Designing a minibinder against the repressor AseR

The surface covered by the binder was mostly helical, formed by the target's N-terminal helix and by a later stretch of helix and loop. It mixed aliphatic, aromatic and charged side chains. The target was the HTH-type transcriptional repressor AseR from Anaerohalosphaera lusitana.

Target sequence: MLRALGDEGRVRVVLALAEHGELCACQIVELVGLAGSTVSKHLSVLKNAGLVERRKKGRWIHYSFSCGEYGSIVMGYLKHWLDEDEQIVADREKMNEILREDPEIVCRRQKRN

Starting binder, 78 residues: SSLSAAEFARLSRVVRFASRLIQRLRSAGVSREDAVDALRAFLEQAGDDDIEKLDASGVKNPKAAEIYRENIEEFRRE

The predicted pose of the binder on its target:
Amino acid sequence: MLRALGDEGRVRVVLALAEHGELCACQIVELVGLAGSTVSKHLSVLKNAGLVERRKKGRWIHYSFSCGEYGSIVMGYLKHWLDEDEQIVADREKMNEILREDPEIVCRRQKRN
Amino acid sequence: SSLSAAEFARLSRVVRFASRLIQRLRSAGVSREDAVDALRAFLEQAGDDDIEKLDASGVKNPKAAEIYRENIEEFRRE
């Protein structure tokens, strides 16, 4: 269950979702810079661990931060501990840039190759 | 790396300890409220750099405190 947080990429993904509440899968791929299939596997692990929920909104898949009581407690600790981490700060800045585009534009660009 | 190797290693140890603690507390039939109390006590202590200073002083339920001490001992042997 909390083993889903034993991967750096998954920690980065879940913290971004906790910060913004909901993101499309394309925005998550853009943020972490990994292959879409790898990000899809990370999101599946996080969903099965009860940290995120998946929703299809029109054509595109979205993920929202959602966790139980134990997860919420651990995530509060992680957020506090990593608030000044260089990678997490960089992720926050990059996500601000990504959010300036309509999610549909980001998703279409990735689908095009 | 994206996170420093030392920070990630510490994070991994914290998460592994918390997961094992919750699992043991639930298996022993400790109430949800007392399990949450023990988890919070751990996370408050784990904010320090020295995990060797863990103790059960913040854990009020006697059974949970016993399980917490066992978890500390096993964790230190790793």

All structures and outcomes were computed rather than measured, with each change judged from a predicted interface. Every design was built on, and compared with, the best one so far, called the baseline.

The first design made Ser2→Asn + Phe8→Glu + Val15→Ile in the starting binder, which the model could not place reliably on the target. The variant was less likely to bind, by the model. It too lacked a dependable position, so contacts offered no explanation.

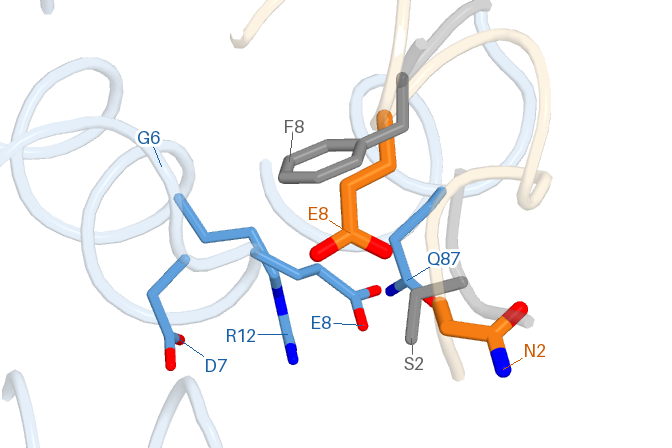
Phe8→Glu and Ser2→Asn near target Gly6, Asp7, Glu8, Arg12 and Gln87, with old side chains gray, new ones orange and target residues blue. These views use one predicted model apiece and draw its polar contacts as dashes; the discussion ignores those that don't recur across predictions.

Ser1→Ala + Leu39→Met also replaced residues with no known partners. The calculation disfavored the pair. Placement remained uncertain, leaving the cause unknown.

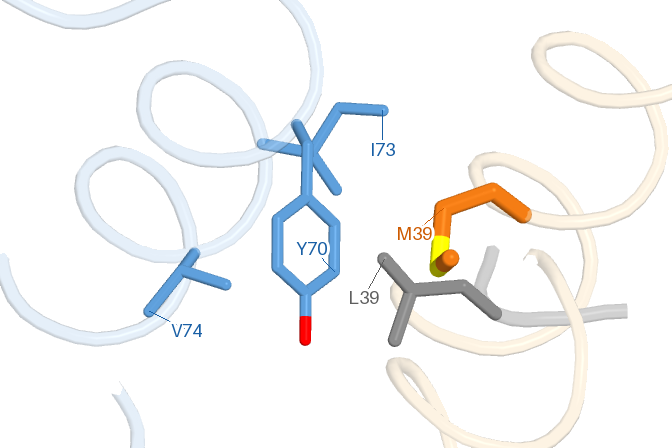
Leu39→Met with target Tyr70, Ile73 and Val74.

Arg20→Lys + Gly47→Phe changed one residue in each of the binder's first two helices, again without known contacts. Predicted affinity rose, and this became the baseline. The binder now had a defined position, with Phe47 against target Tyr77 and Trp81, while Lys20 found no consistent partner. An aromatic ring in place of glycine plausibly supplied an anchor, although it was not tested alone.

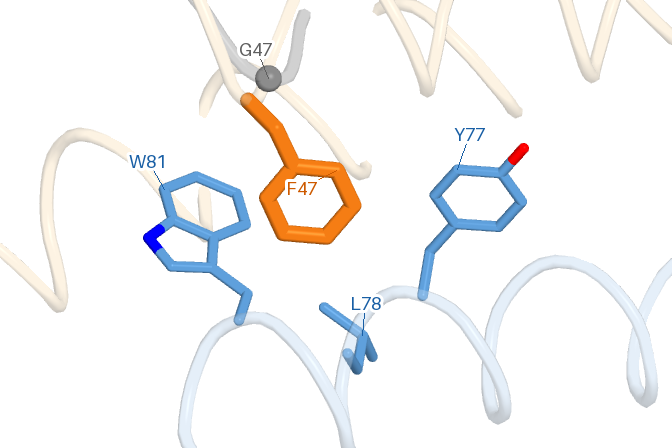
Gly47→Phe with target Tyr77, Leu78 and Trp81.

Ala5→Arg + Glu7→Arg replaced residues that made no lasting contact with the target. The pair was predicted to be advantageous and was kept. Arg5 stayed unengaged, but Arg7 lay against target Trp81 and hydrogen-bonded to its backbone. Reversing the charge may also have suited the acidic loop nearby.

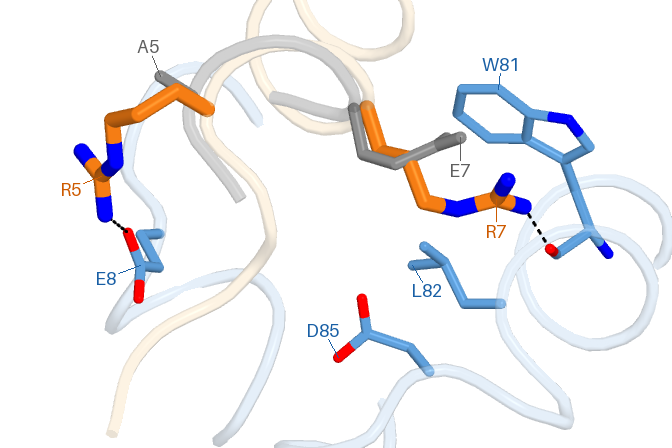
Glu7→Arg and Ala5→Arg with target Glu8, Trp81, Leu82 and Asp85.

Next came Leu3→Glu + Phe8→Pro. Leu3 had touched target Glu8 and Ile88, and Phe8 had covered target Gly6, Asp7 and Glu8. Predicted affinity fell sharply. Glu3 disengaged, Pro8 only grazed target Glu8, and binder Leu11 lost target Val11. Reduced nonpolar packing and a proline inside a helix were both likely costs.

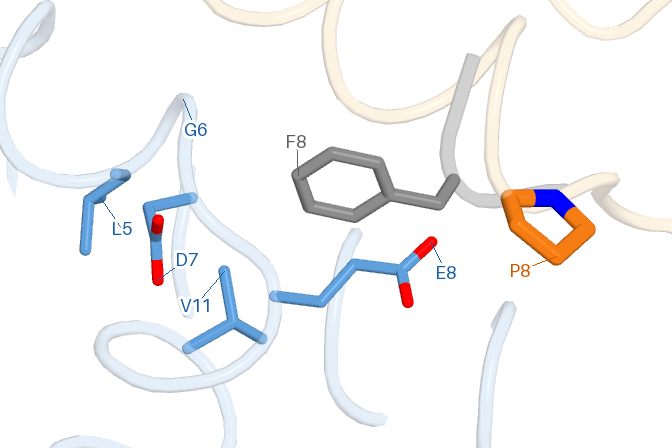
Phe8→Pro with target Leu5, Gly6, Asp7, Glu8 and Val11.

In Arg5→His + Arg10→His + Arg32→Lys, Arg5 had been free, Arg10 had rested on target Trp81, and Arg32 had formed a salt bridge with target Glu69. The set was predicted to be tolerated, and the baseline stayed. His10 and Lys32 preserved those interactions, which probably explained the tie.

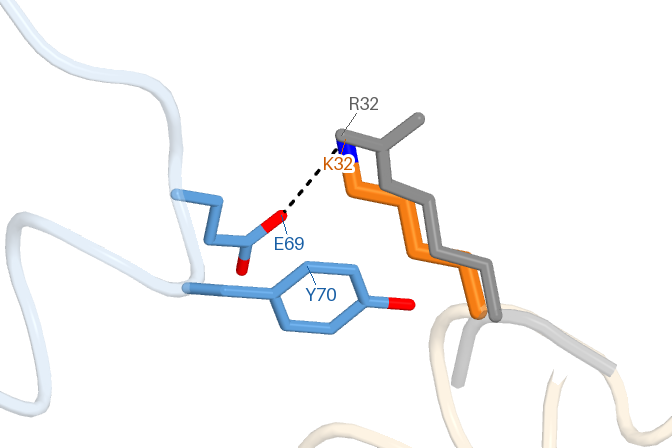
Arg32→Lys with target Glu69 and Tyr70.

Ser1→Glu + Leu3→Met altered a serine that brushed target Gln87 and the leucine against target Glu8 and Ile88. Predicted affinity was essentially unchanged, and neither replacement was kept. Glu1 only brushed target Glu86, and Met3 still touched target Glu8, suggesting some latitude at this end of the binder.

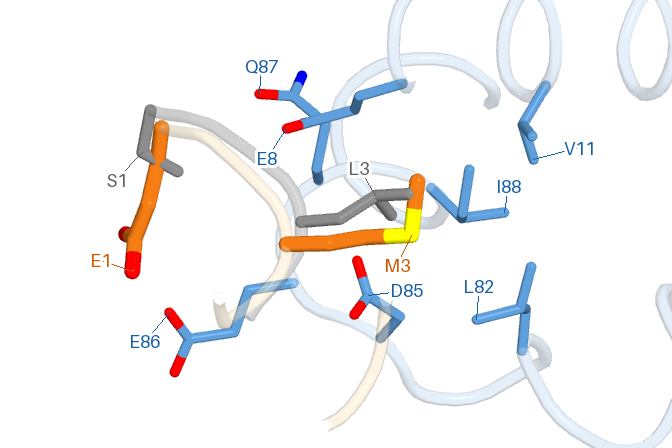
Leu3→Met and Ser1→Glu with target Glu8, Val11, Leu82 and Asp85 to Ile88.

Phe8→Leu + Leu43→Phe exchanged the ring over target Gly6 to Glu8 and the leucine nestled against target Ile73, Val74 and Tyr77. The calculation strongly disfavored the swap. Leu8 reached only target Glu8, Phe43 lost target Ile73, and binder Leu39 and Phe47 also shed contacts. Shape apparently mattered as well as hydrophobicity.

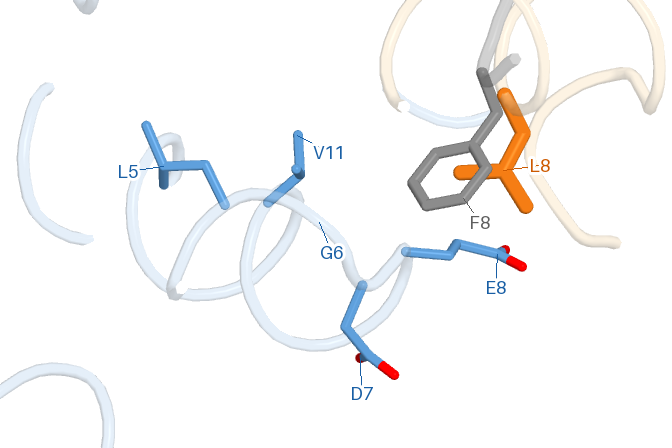
Phe8→Leu with target Leu5, Gly6, Asp7, Glu8 and Val11.

Ala18→Ile + Leu43→Val changed the same leucine and an alanine just within reach of target Leu2. This was expected to hurt badly. Ile18 packed against target Leu2 and Val74, but Val43 lost target Val74, and binder Glu44 lost its hydrogen bond to target Tyr77. Valine may have been too short, or Ile18 may have pushed the second helix away.

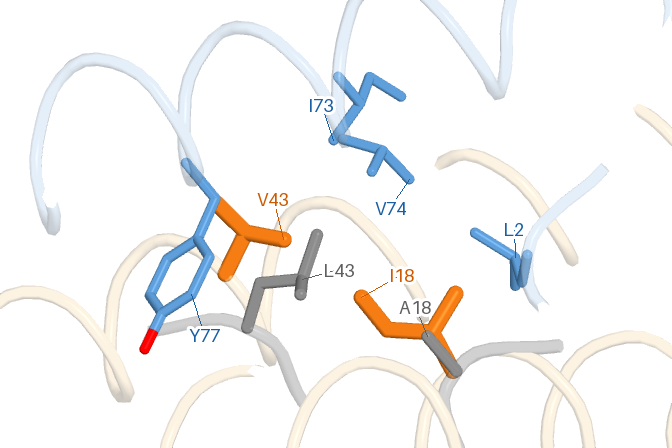
Leu43→Val and Ala18→Ile with target Leu2, Ile73, Val74 and Tyr77.

In Val15→Ile + Arg16→Glu + Gln23→Glu, only the valine had a regular partner, target Leu5. The design was more likely to bind, by the model, and became the baseline. Ile15 spread across target Leu2, Leu5 and Gly6. Glu23 formed a salt bridge with target Arg3, which Glu16 brushed. Fuller packing and complementary charge could both have contributed.

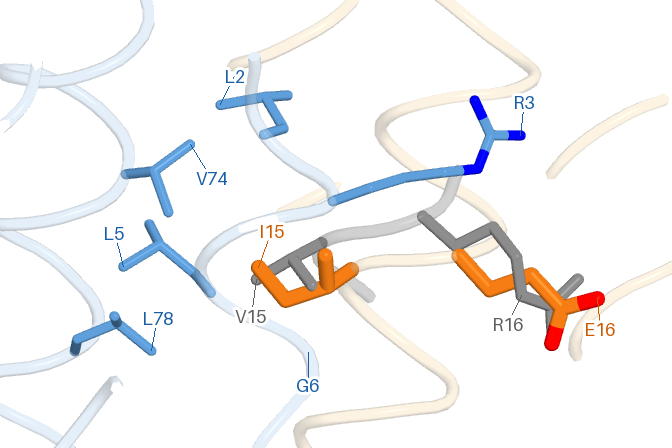
Val15→Ile and Arg16→Glu with target Leu2, Arg3, Leu5, Gly6, Val74 and Leu78.

Glu23→Lys + Phe47→Arg replaced the partner of target Arg3 and the ring against target Tyr77 and Trp81. The pair was predicted to be severely damaging. Lys23 made no bridge, and Arg47 touched target Tyr77 and His80 but left Trp81. The loss of charge pairing and aromatic packing together probably accounted for the fall.

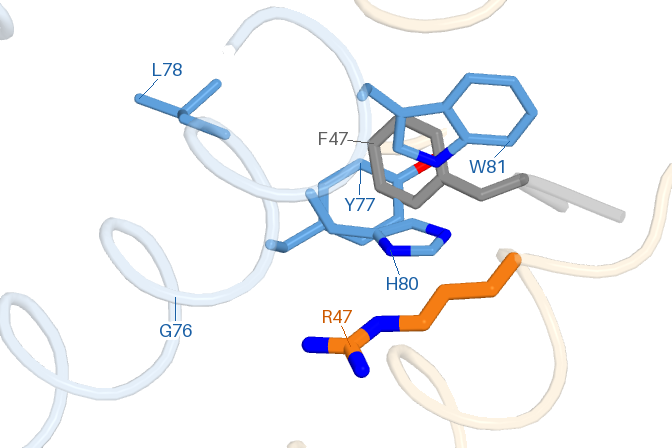
Phe47→Arg with target Gly76, Tyr77, Leu78, His80 and Trp81.

In Leu11→Lys + Leu43→Gln, Leu11 had sat against target Val11, Leu78 and Trp81, and Leu43 against target Val74 and Tyr77. Predicted affinity dropped steeply, and the model could no longer place the binder with confidence. Burying polar groups among nonpolar ones costs them their water contacts, a likely reason here.

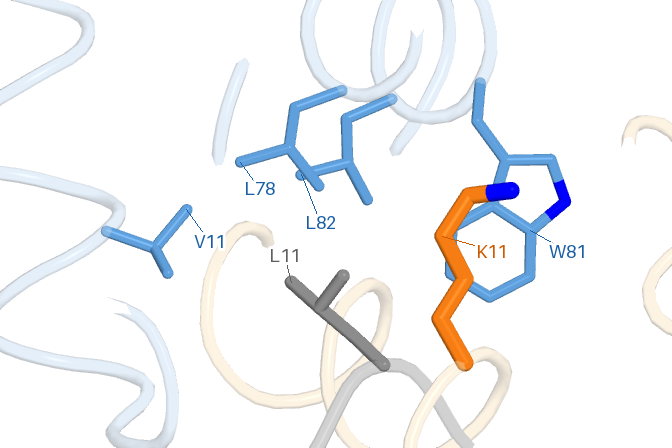
Leu11→Lys, laid onto the earlier design's pose, with target Val11, Leu78, Trp81 and Leu82.

Glu23→Asp + Leu43→Lys shortened the acid paired with target Arg3 and replaced the leucine on target Val74 and Tyr77. The result was far less likely to bind, by the model. Asp23 made no bridge, and the binder shifted, with Lys43 lying on target Gly76 and Tyr77. The charge may have been escaping a nonpolar site.

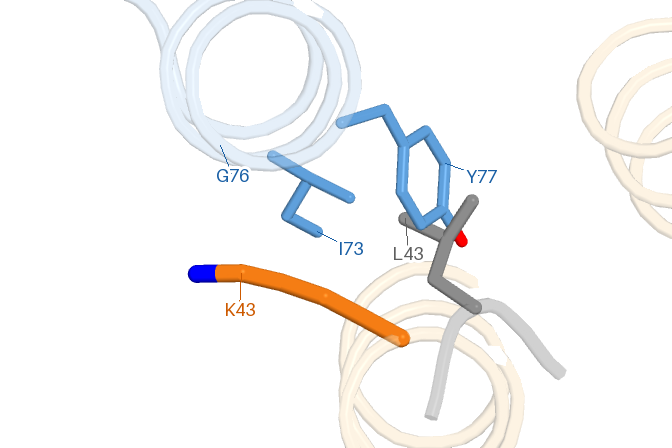
Leu43→Lys, with the old binder laid onto the new pose, beside target Ile73, Gly76 and Tyr77.

Ser4→His + Glu44→Asp changed hydrogen-bond partners of target Asp85 and Tyr77, respectively. The calculation favored the pair, which was carried forward. Asp44 kept its bond. His4 hydrogen-bonded to target Glu8 as well as Asp85 and lay along target Asp85 to Gln87. Its larger polar ring, linking separate parts of the target, seemed the likelier source of the gain.

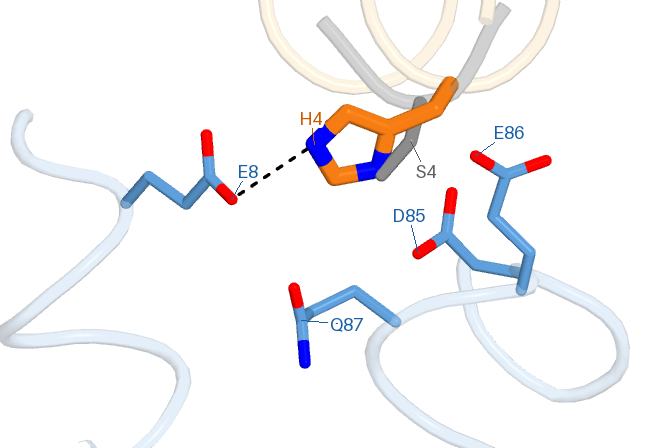
Ser4→His with target Glu8, Asp85, Glu86 and Gln87.

Ile22→Lys + Asp44→Asn altered residues resting on target Tyr70 and bonded to target Tyr77, respectively. The replacements were expected to hurt greatly. Both kept those contacts, but binder Ala35 lost target Tyr70 and binder Leu39 lost target Ile73. Lysine may have loosened this nonpolar cluster, although the contacts hardly explained so large a fall.

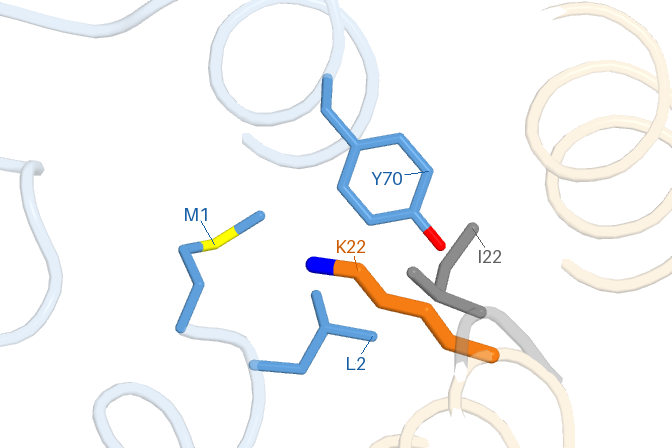
Ile22→Lys with target Met1, Leu2 and Tyr70.

In Ser19→Ala + Val36→Lys, the serine had touched target Arg3, and the valine target Glu69, Tyr70 and Ile73. The calculation was indifferent, so the baseline stood. Those contacts survived, and Lys36 added a salt bridge to target Glu69. An exposed bridge often gains little, because water competes for both charges.

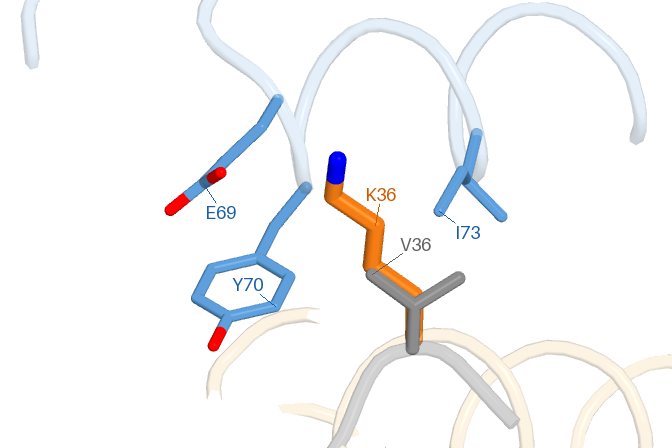
Val36→Lys with target Glu69, Tyr70 and Ile73.

Glu16→Lys + Arg32→Tyr + Val36→Leu changed the acid grazing target Arg3, the arginine bridging to target Glu69, and that same valine. Predicted affinity fell. Lys16 lost touch, Tyr32 offered target Glu69 a hydrogen bond instead of a salt bridge, and Leu36 kept the valine's partners. Poorer charge matching was a plausible cause.

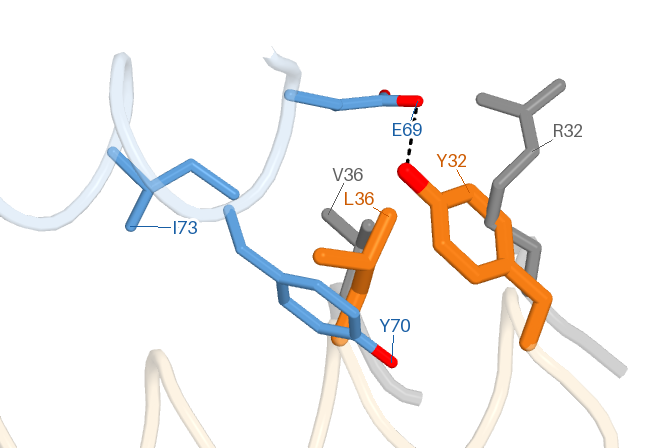
Val36→Leu and Arg32→Tyr with target Glu69, Tyr70 and Ile73.

Phe8→Glu + Arg32→Asn replaced the ring, by then against target Glu8, Val11 and Leu82, and the partner of target Glu69. The pair was predicted to be damaging. Asn32 hydrogen-bonded to target Glu69 and Tyr70 but carried no charge. The new glutamate lost the nonpolar contacts and sat near target Asp7 and Glu8, where repulsion was likely.

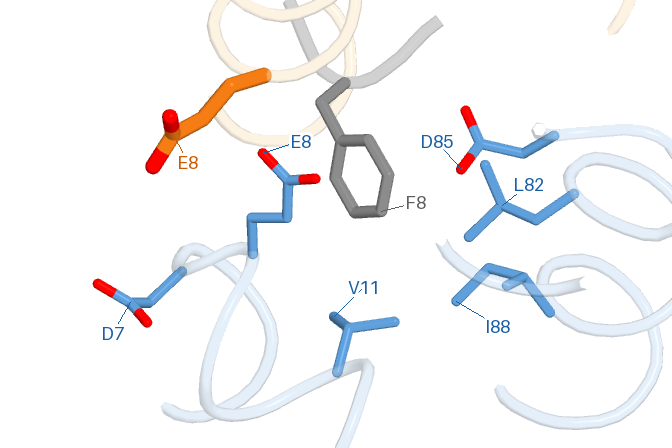
Phe8→Glu with target Asp7, Glu8, Val11, Leu82, Asp85 and Ile88.

Ser1→Asp + Arg32→Val + Phe47→Ala changed a serine hydrogen-bonded to target Glu86, the arginine paired with target Glu69, and the ring on target Tyr77 and Trp81. The calculation disfavored the set. Asp1 brought a like charge close to target Glu86, Val32 and Ala47 scarcely reached the target, and binder Asp44 lost target Tyr77. Any of these could have contributed.

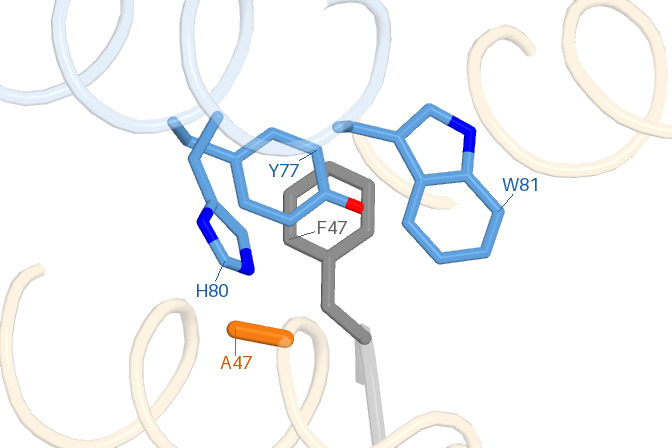
Phe47→Ala with target Tyr77, His80 and Trp81.

The best design overall was the one completed by Ser4→His + Glu44→Asp. It also carried Ala5→Arg, Glu7→Arg, Val15→Ile, Arg16→Glu, Arg20→Lys, Gln23→Glu and Gly47→Phe. It had a confidently predicted interface and was far more likely to bind than the start, by the model.

Final sequence: SSLHRARFARLSRVIEFASKLIERLRSAGVSREDAVDALRAFLDQAFDDDIEKLDASGVKNPKAAEIYRENIEEFRRE

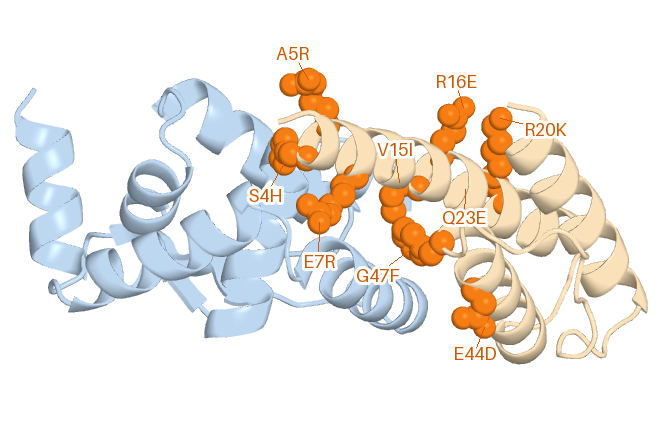
The final complex, with the target pale blue, the binder pale orange and side chains that differ from the start as orange spheres.

Replacements always came in groups, so preferences at single positions remained inferences. The predictions favored a nonpolar center: binder Phe8, Leu11 and Ile15 over target Leu5, Val11, Leu78 and Leu82, binder Ile22 and Leu39 around target Tyr70, and binder Leu43 and Phe47 along target Val74, Tyr77 and Trp81. Every design that replaced Leu43, whether with a larger, smaller or polar residue, was strongly disfavored.

At the rim, the predictions favored His4 and Arg7 facing target Asp85, a positive residue at binder position 32 for target Glu69, and Asp44 hydrogen-bonded to target Tyr77. Glutamate at binder position 23 was also favored, although its bridge to target Arg3 was not evident in the final model. The changes to avoid, by the calculation, were proline in the first helix, polar groups in the nonpolar center, loss of the rings at binder positions 8 and 47, and acids close to target Asp7, Glu8 or Glu86.